Biochemist: The target is an ABM domain-containing protein from Bacillales: MFVITNTLKVEKGNEEKVLARFERLGGIEETPGFILLNVLKTRGTKEYDEFTIFSKWESKEAHDQWTKTESFRQSHRGERSEYVLDFGIAFYDVVAEKAGTGKSPQDAI
The starting design is a 74-residue minibinder: MKIKEIEVLYNDPNTKVYRVEFDNGRKLTITLFYFEDEVDALLFDKEKGQLEFKELSSKEREKIEKAAEEFLNR
How does it sit?

Structural biologist: Structures and outcomes here are all computed, so any change in binding is a prediction, not a measurement. The binder lays a sheet against the target, with G49, L51 and F53 of its fifth strand making backbone hydrogen bonds along target residues 79 to 84. Binder Y10, T15 and V17 cover target F91, while L42, F44 and L51 surround target F87. Binder F33 and F53 meet the target's helical F72. Salt bridges join binder D12 to target K60, binder K46 to target D86, and binder E38, D40 and E55 to target R73.

Biochemist: What does F33I/L51S do to the binder?

Structural biologist: Predicted binding is greatly reduced. Binder F33 rested on target T67 and F72, and L51 on target F87. Both changes shrink hydrophobic side chains, but this candidate has no reliable placement, so its contacts cannot be read.

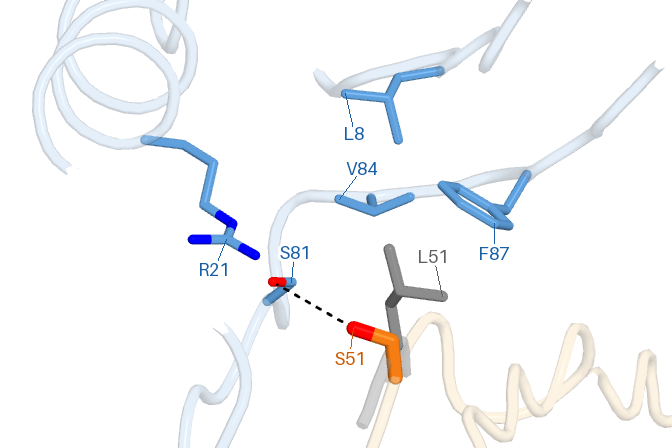
L51S near target L8, V84 and F87, with the old side chain gray, the new one orange and target residues blue. In every panel, a dashed line is a polar contact in that particular model; the description keeps to bonds found in a majority of the models.

Biochemist: And N14K/L42I/K48A/L51M?

Structural biologist: It is inferior by the score. Binder I42 and M51 still touch target F87, and A48 gives up only a marginal contact. Binder K14, however, loses the asparagine's hydrogen bonds to target D64 and T67 and sits near target K68, so repulsion may contribute.

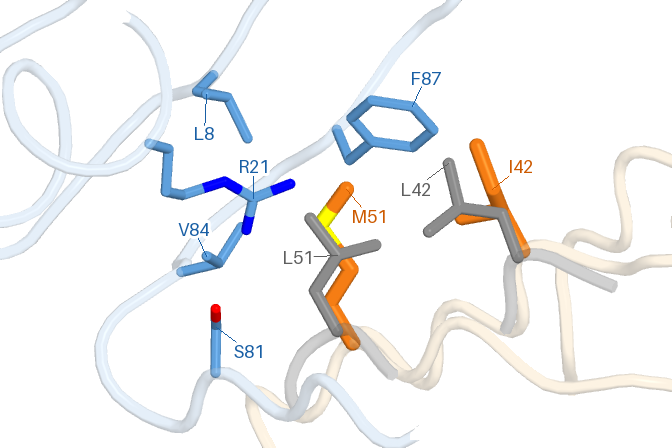
L51M and L42I beside target L8, V84 and F87.

Biochemist: How does D12W/Q50N fare?

Structural biologist: It is expected to reduce affinity sharply. Binder W12 reaches target F2 and F91 but cannot form the salt bridge to target K60. The shorter binder N50 loses its hydrogen bond to target E82, and neighbouring G49 loses one to target Y83. New hydrophobic contact apparently fails to repay these losses.

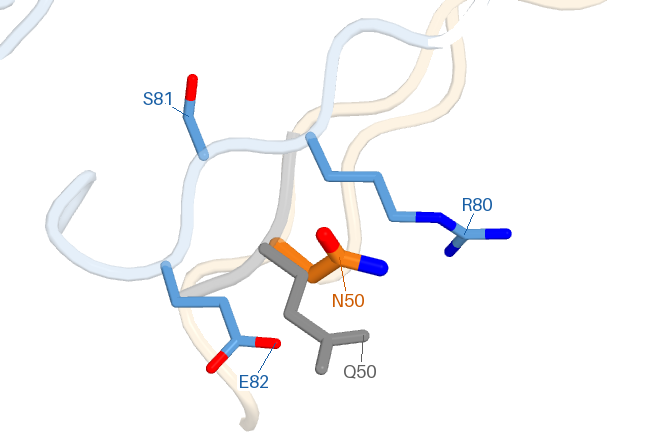
Q50N beside target R80, S81 and E82.

Biochemist: What about T15I/F33Y?

Structural biologist: Predicted binding is improved, and this becomes the running best. The partners stay the same: binder I15 lies on target F91, and Y33 on target T67 and F72. Isoleucine plausibly suits an aromatic neighbour better than polar threonine, while tyrosine preserves the ring, but their contributions cannot be separated.

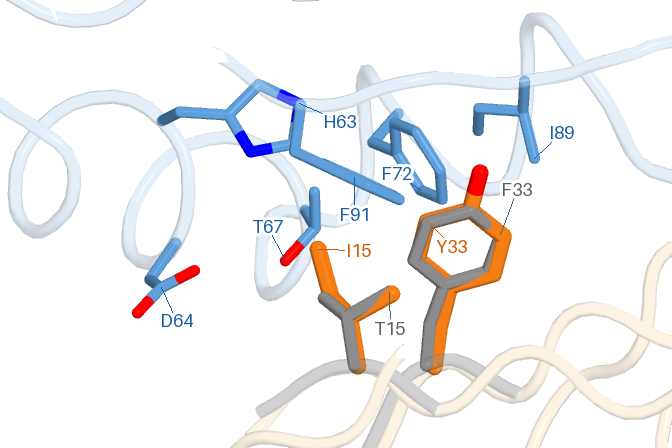
F33Y and T15I among target T67, F72, I89 and F91.

Biochemist: On that background, Y10D/T31W?

Structural biologist: Predicted binding is essentially unchanged, so neither change is kept. Binder W31 gains contact with target F87 and I89, which threonine hardly reached. Meanwhile binder D10, I15 and V17 lose their packing against target F91. The gain and loss may cancel.

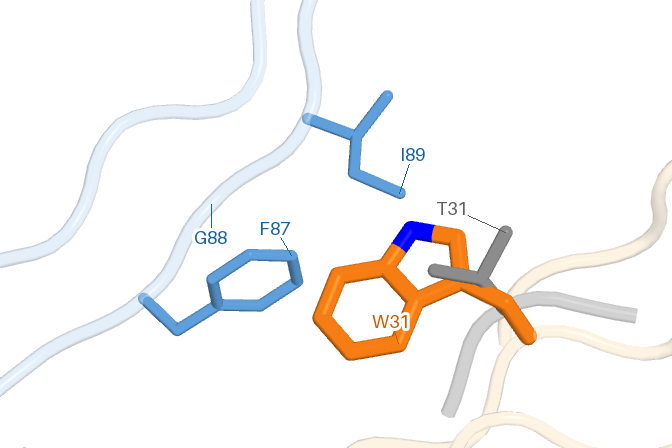
T31W beside target F87, G88 and I89.

Biochemist: Take N14K/T31F/Q50N/E55Q.

Structural biologist: That candidate is far inferior by the score. Binder F31 reaches target F87 and I89, but K14 again approaches target K68, and N50 withdraws from target E82. In the running best, binder E38, D40 and E55 pair with target R77, and those salt bridges all disappear. Several losses could share responsibility.

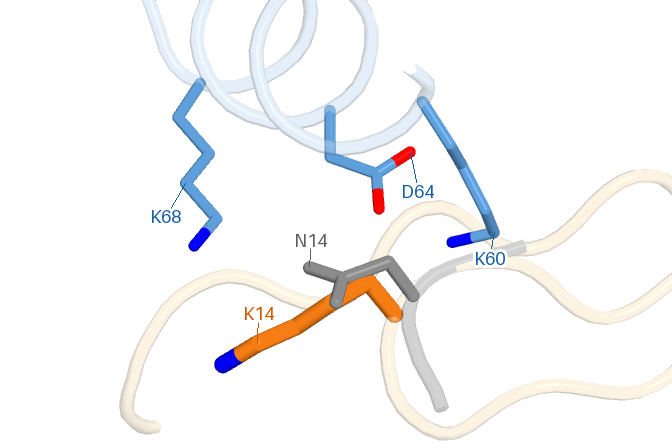
N14K among target K60, D64 and K68.

Biochemist: What comes of Y10L/V17A/Q50A/F53L?

Structural biologist: A large drop in affinity is expected. Binder L10 still meets target F91, but A17 scarcely reaches target I89 or F91, and A50 leaves target E82. Binder L53 loses the ring's contacts with target F72 and R77, plus the backbone bond to target E79. Smaller side chains probably leave this surface underfilled.

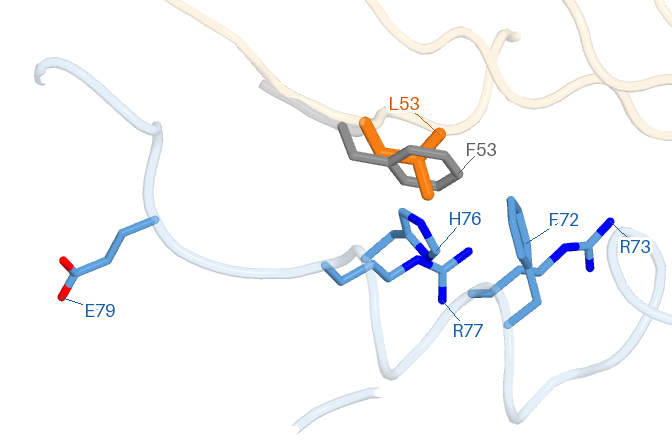
F53L among target F72, R73, H76 and R77.

Biochemist: And N14D/R19N/F35D/L51S?

Structural biologist: Predicted binding is reduced, despite new salt bridges from binder D14 to target K60 and K68 and from binder D35 to target R73. Position 19 makes no lasting contact either way. Binder D14 also sits near the like-charged target D64, and S51 loses both its packing on target F87 and its backbone bond to target S81. Serine seems too small and polar there.

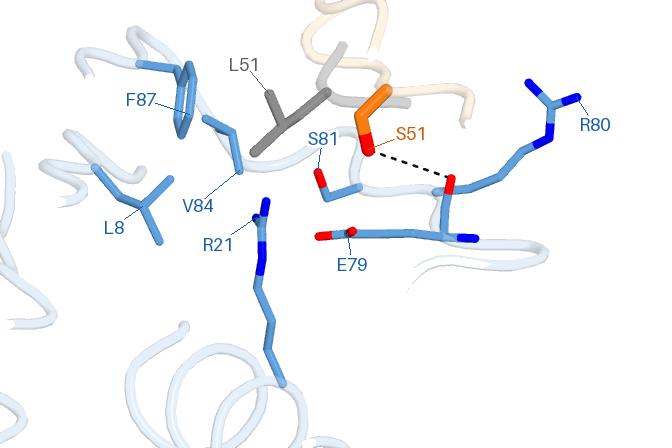
L51S near target S81, V84 and F87.

Biochemist: How about Y10L/Q50E?

Structural biologist: By the score it is much inferior. Binder E50 bridges to target R80 but puts negative charge beside target E82, where glutamine was neutral. Binder L10 stays on target F91, yet V17 loses target I89 and F91. Either repulsion or looser packing could matter.

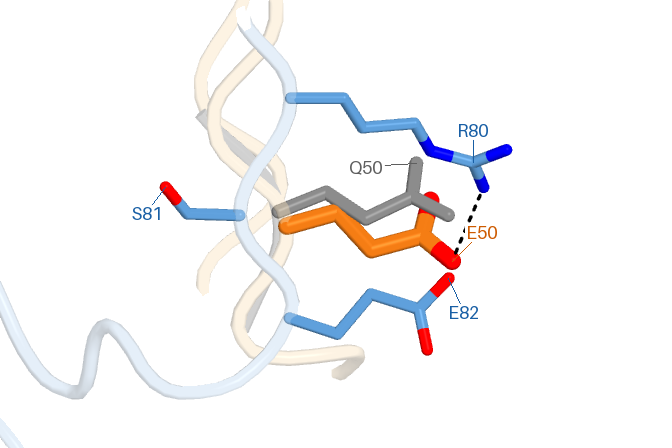
Q50E beside target R80, S81 and E82.

Biochemist: What happens with L51F/E52Q?

Structural biologist: Predicted binding stays about level, and the running best stands. Binder F51 keeps target F87 and adds L8, R21 and V84, but loses the backbone bond to target S81. Binder Q52 leaves target R80, and the salt bridges from binder E38 and D40 to target R77 go. A ring appears to fit, without net gain in this pairing.

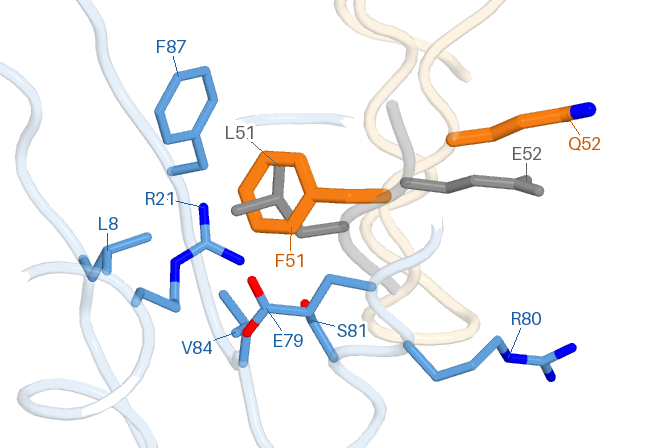
L51F and E52Q near target L8, R80, V84 and F87.

Biochemist: Consider D12Q/Y34M/F35K/G49T.

Structural biologist: Predicted binding is severely reduced, with no trustworthy arrangement of the complex. Judging from the old contacts, binder Q12 forfeits the charge that paired with target K60, K35 brings positive charge toward target K68 and R73, and T49 could crowd the backbone pairing with target Y83 and V84. Binder Y34 had only grazed target K68.

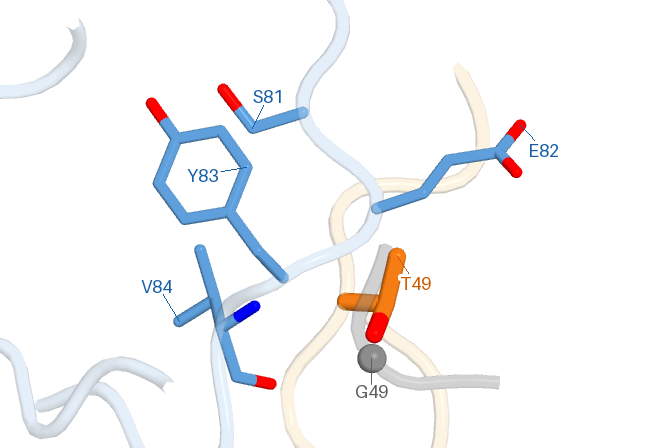
G49T, laid onto the earlier design's pose, beside target E82, Y83 and V84.

Biochemist: And D12W/F35Y/G49H/L51K?

Structural biologist: This too is expected to reduce affinity greatly, and its placement is uncertain. It removes the binder's acid opposite target K60, replaces the glycine in the paired strand, and puts lysine where leucine met target F87. Any of these could hurt, and they obscure the effect of binder Y35.

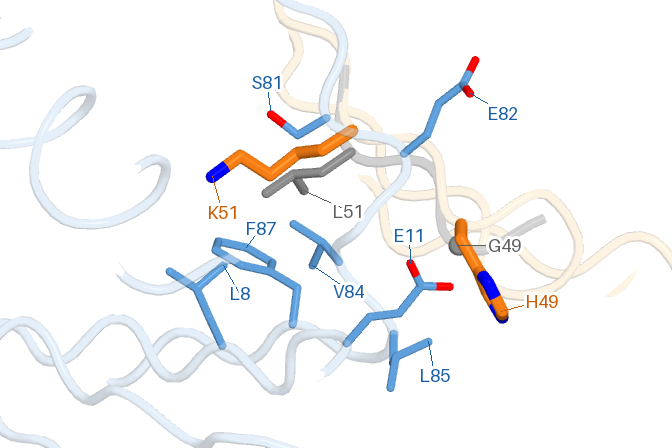
L51K and G49H near target L8, E82, V84 and F87.

Biochemist: What does I15T/T29I/T31I/E36P give?

Structural biologist: A candidate inferior by the score. Binder I31 gains target F87 and I89, I29 brushes target F87, and P36 stays off the interface. Binder T15 still touches target F91, but the bridges from binder E38 and D40 to target R77 vanish. The result fits a preference for isoleucine at 15 without isolating it.

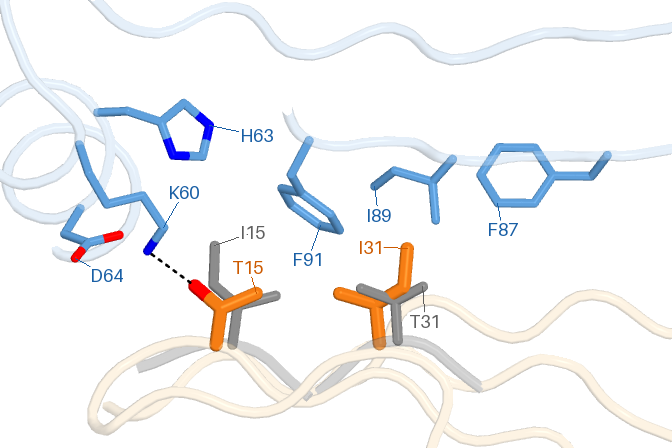
I15T and T31I near target F87, I89 and F91.

Biochemist: What of D40E/L42Y?

Structural biologist: Predicted binding is reduced. Binder Y42 keeps target F87 and adds hydrogen bonds to target R21 and H76, while binder E40 bridges to target R73 in place of R77. The contacts look richer, so they do not explain the decline.

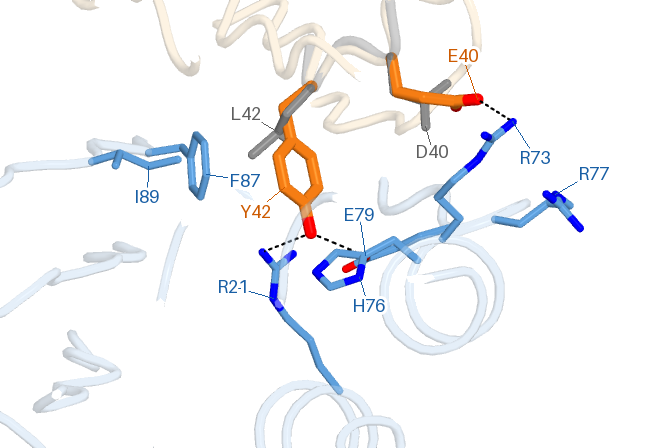
L42Y and D40E among target R21, R73, H76, R77 and F87.

Biochemist: And Y10M/F44M?

Structural biologist: The pair is expected to reduce affinity. Binder M10 retains target F91, and M44 retains target V84, D86 and F87 while adding L85. However, binder V17 loses target I89 and F91, and binder Y33 loses target T67. Flexible methionines may support the interface less well than rings.

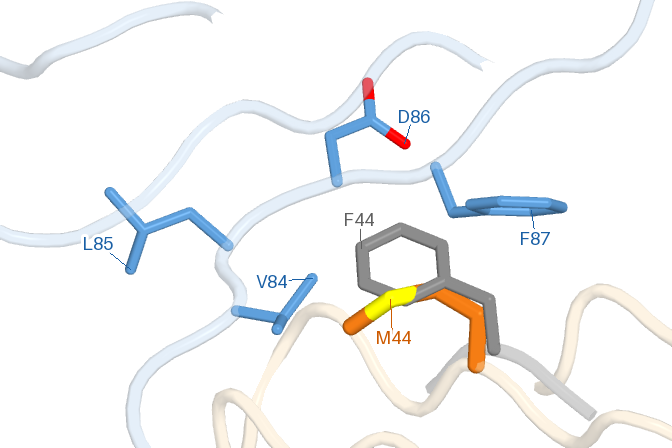
F44M beside target V84, L85, D86 and F87.

Biochemist: How does E21L/F35Y/E55P/E60M compare?

Structural biologist: It is superior by the score and becomes the running best. Binder Y35 keeps the packing on target K68 and R73, and P55 stays against target R77 without the salt bridge. Binder F53 gains a backbone bond to target G78, perhaps because proline steadies the strand's end. Binder L21 and M60 make no persistent target contact, and no single change can take the credit.

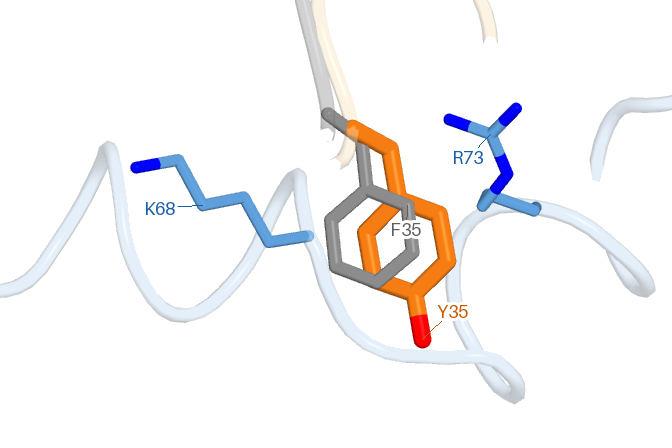
F35Y beside target K68 and R73.

Biochemist: From there, Q50S/S58E?

Structural biologist: Predicted binding is practically unchanged, so neither is carried forward. Binder S50 only skims target E82, and E58 lies away from the interface. Glutamine's packing at 50 therefore looks dispensable here, which cautions against blaming its loss alone for the earlier declines.

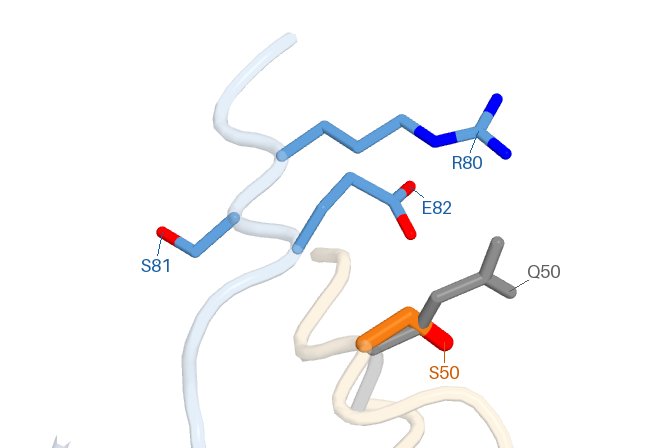
Q50S beside target R80, S81 and E82.

Biochemist: What about Y33E/E52D?

Structural biologist: Predicted binding is heavily reduced. Binder D52 still touches target R80. Binder E33 loses target T67 and sets a charge against target F72, which binder F53 no longer touches, and binder N14 loses a hydrogen bond to target K68. Disruption of the aromatic cluster is the likelier cause.

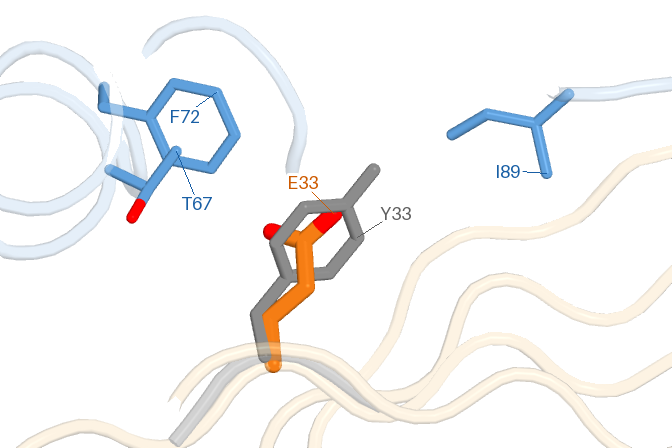
Y33E near target T67, F72 and I89.

Biochemist: And Y34F/D40N?

Structural biologist: It is expected to reduce affinity. Binder F34 grazes target K68 just as tyrosine did. Neutral binder N40 loses the salt bridges to target R73 and R77, and so does binder E38, suggesting that the two acids hold these arginines together.

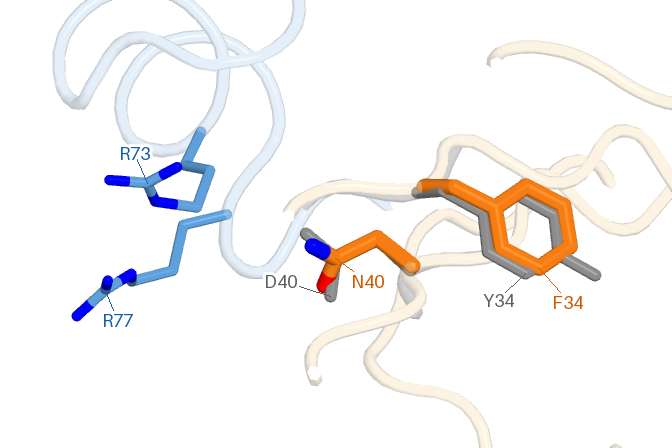
D40N and Y34F with target R73 and R77.

Biochemist: Which design comes out best overall?

Structural biologist: The one carrying T15I/E21L/F33Y/F35Y/E55P/E60M, which is superior to the start by the score and has a confidently predicted interface: MKIKEIEVLYNDPNIKVYRVLFDNGRKLTITLYYYEDEVDALLFDKEKGQLEFKPLSSKMREKIEKAAEEFLNR

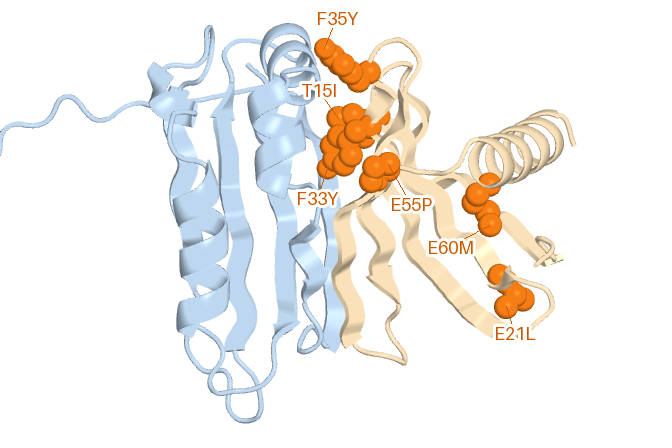
The whole final complex, target pale blue and binder pale orange, with side chains that differ from the start as orange spheres.

Biochemist: So what does this target want from a binder?

Structural biologist: The predictions favor a strand paired along target residues 78 to 84, with glycine at binder 49 and a large hydrophobic residue at 51. They favor nonpolar cover from binder L42 and F44 over target F87, and from Y10, I15 and V17 around target F91. Rings at binder 33 and 53 suit target F72, and one at 35 suits target K68 and R73. Acids at binder 12, 38 and 40 complement target K60, R73 and R77. Most of this evidence comes from combined changes, but it argues against lysine near target K68, charge against target F72 or F87, and trading backbone pairing or established salt bridges for extra side-chain contact.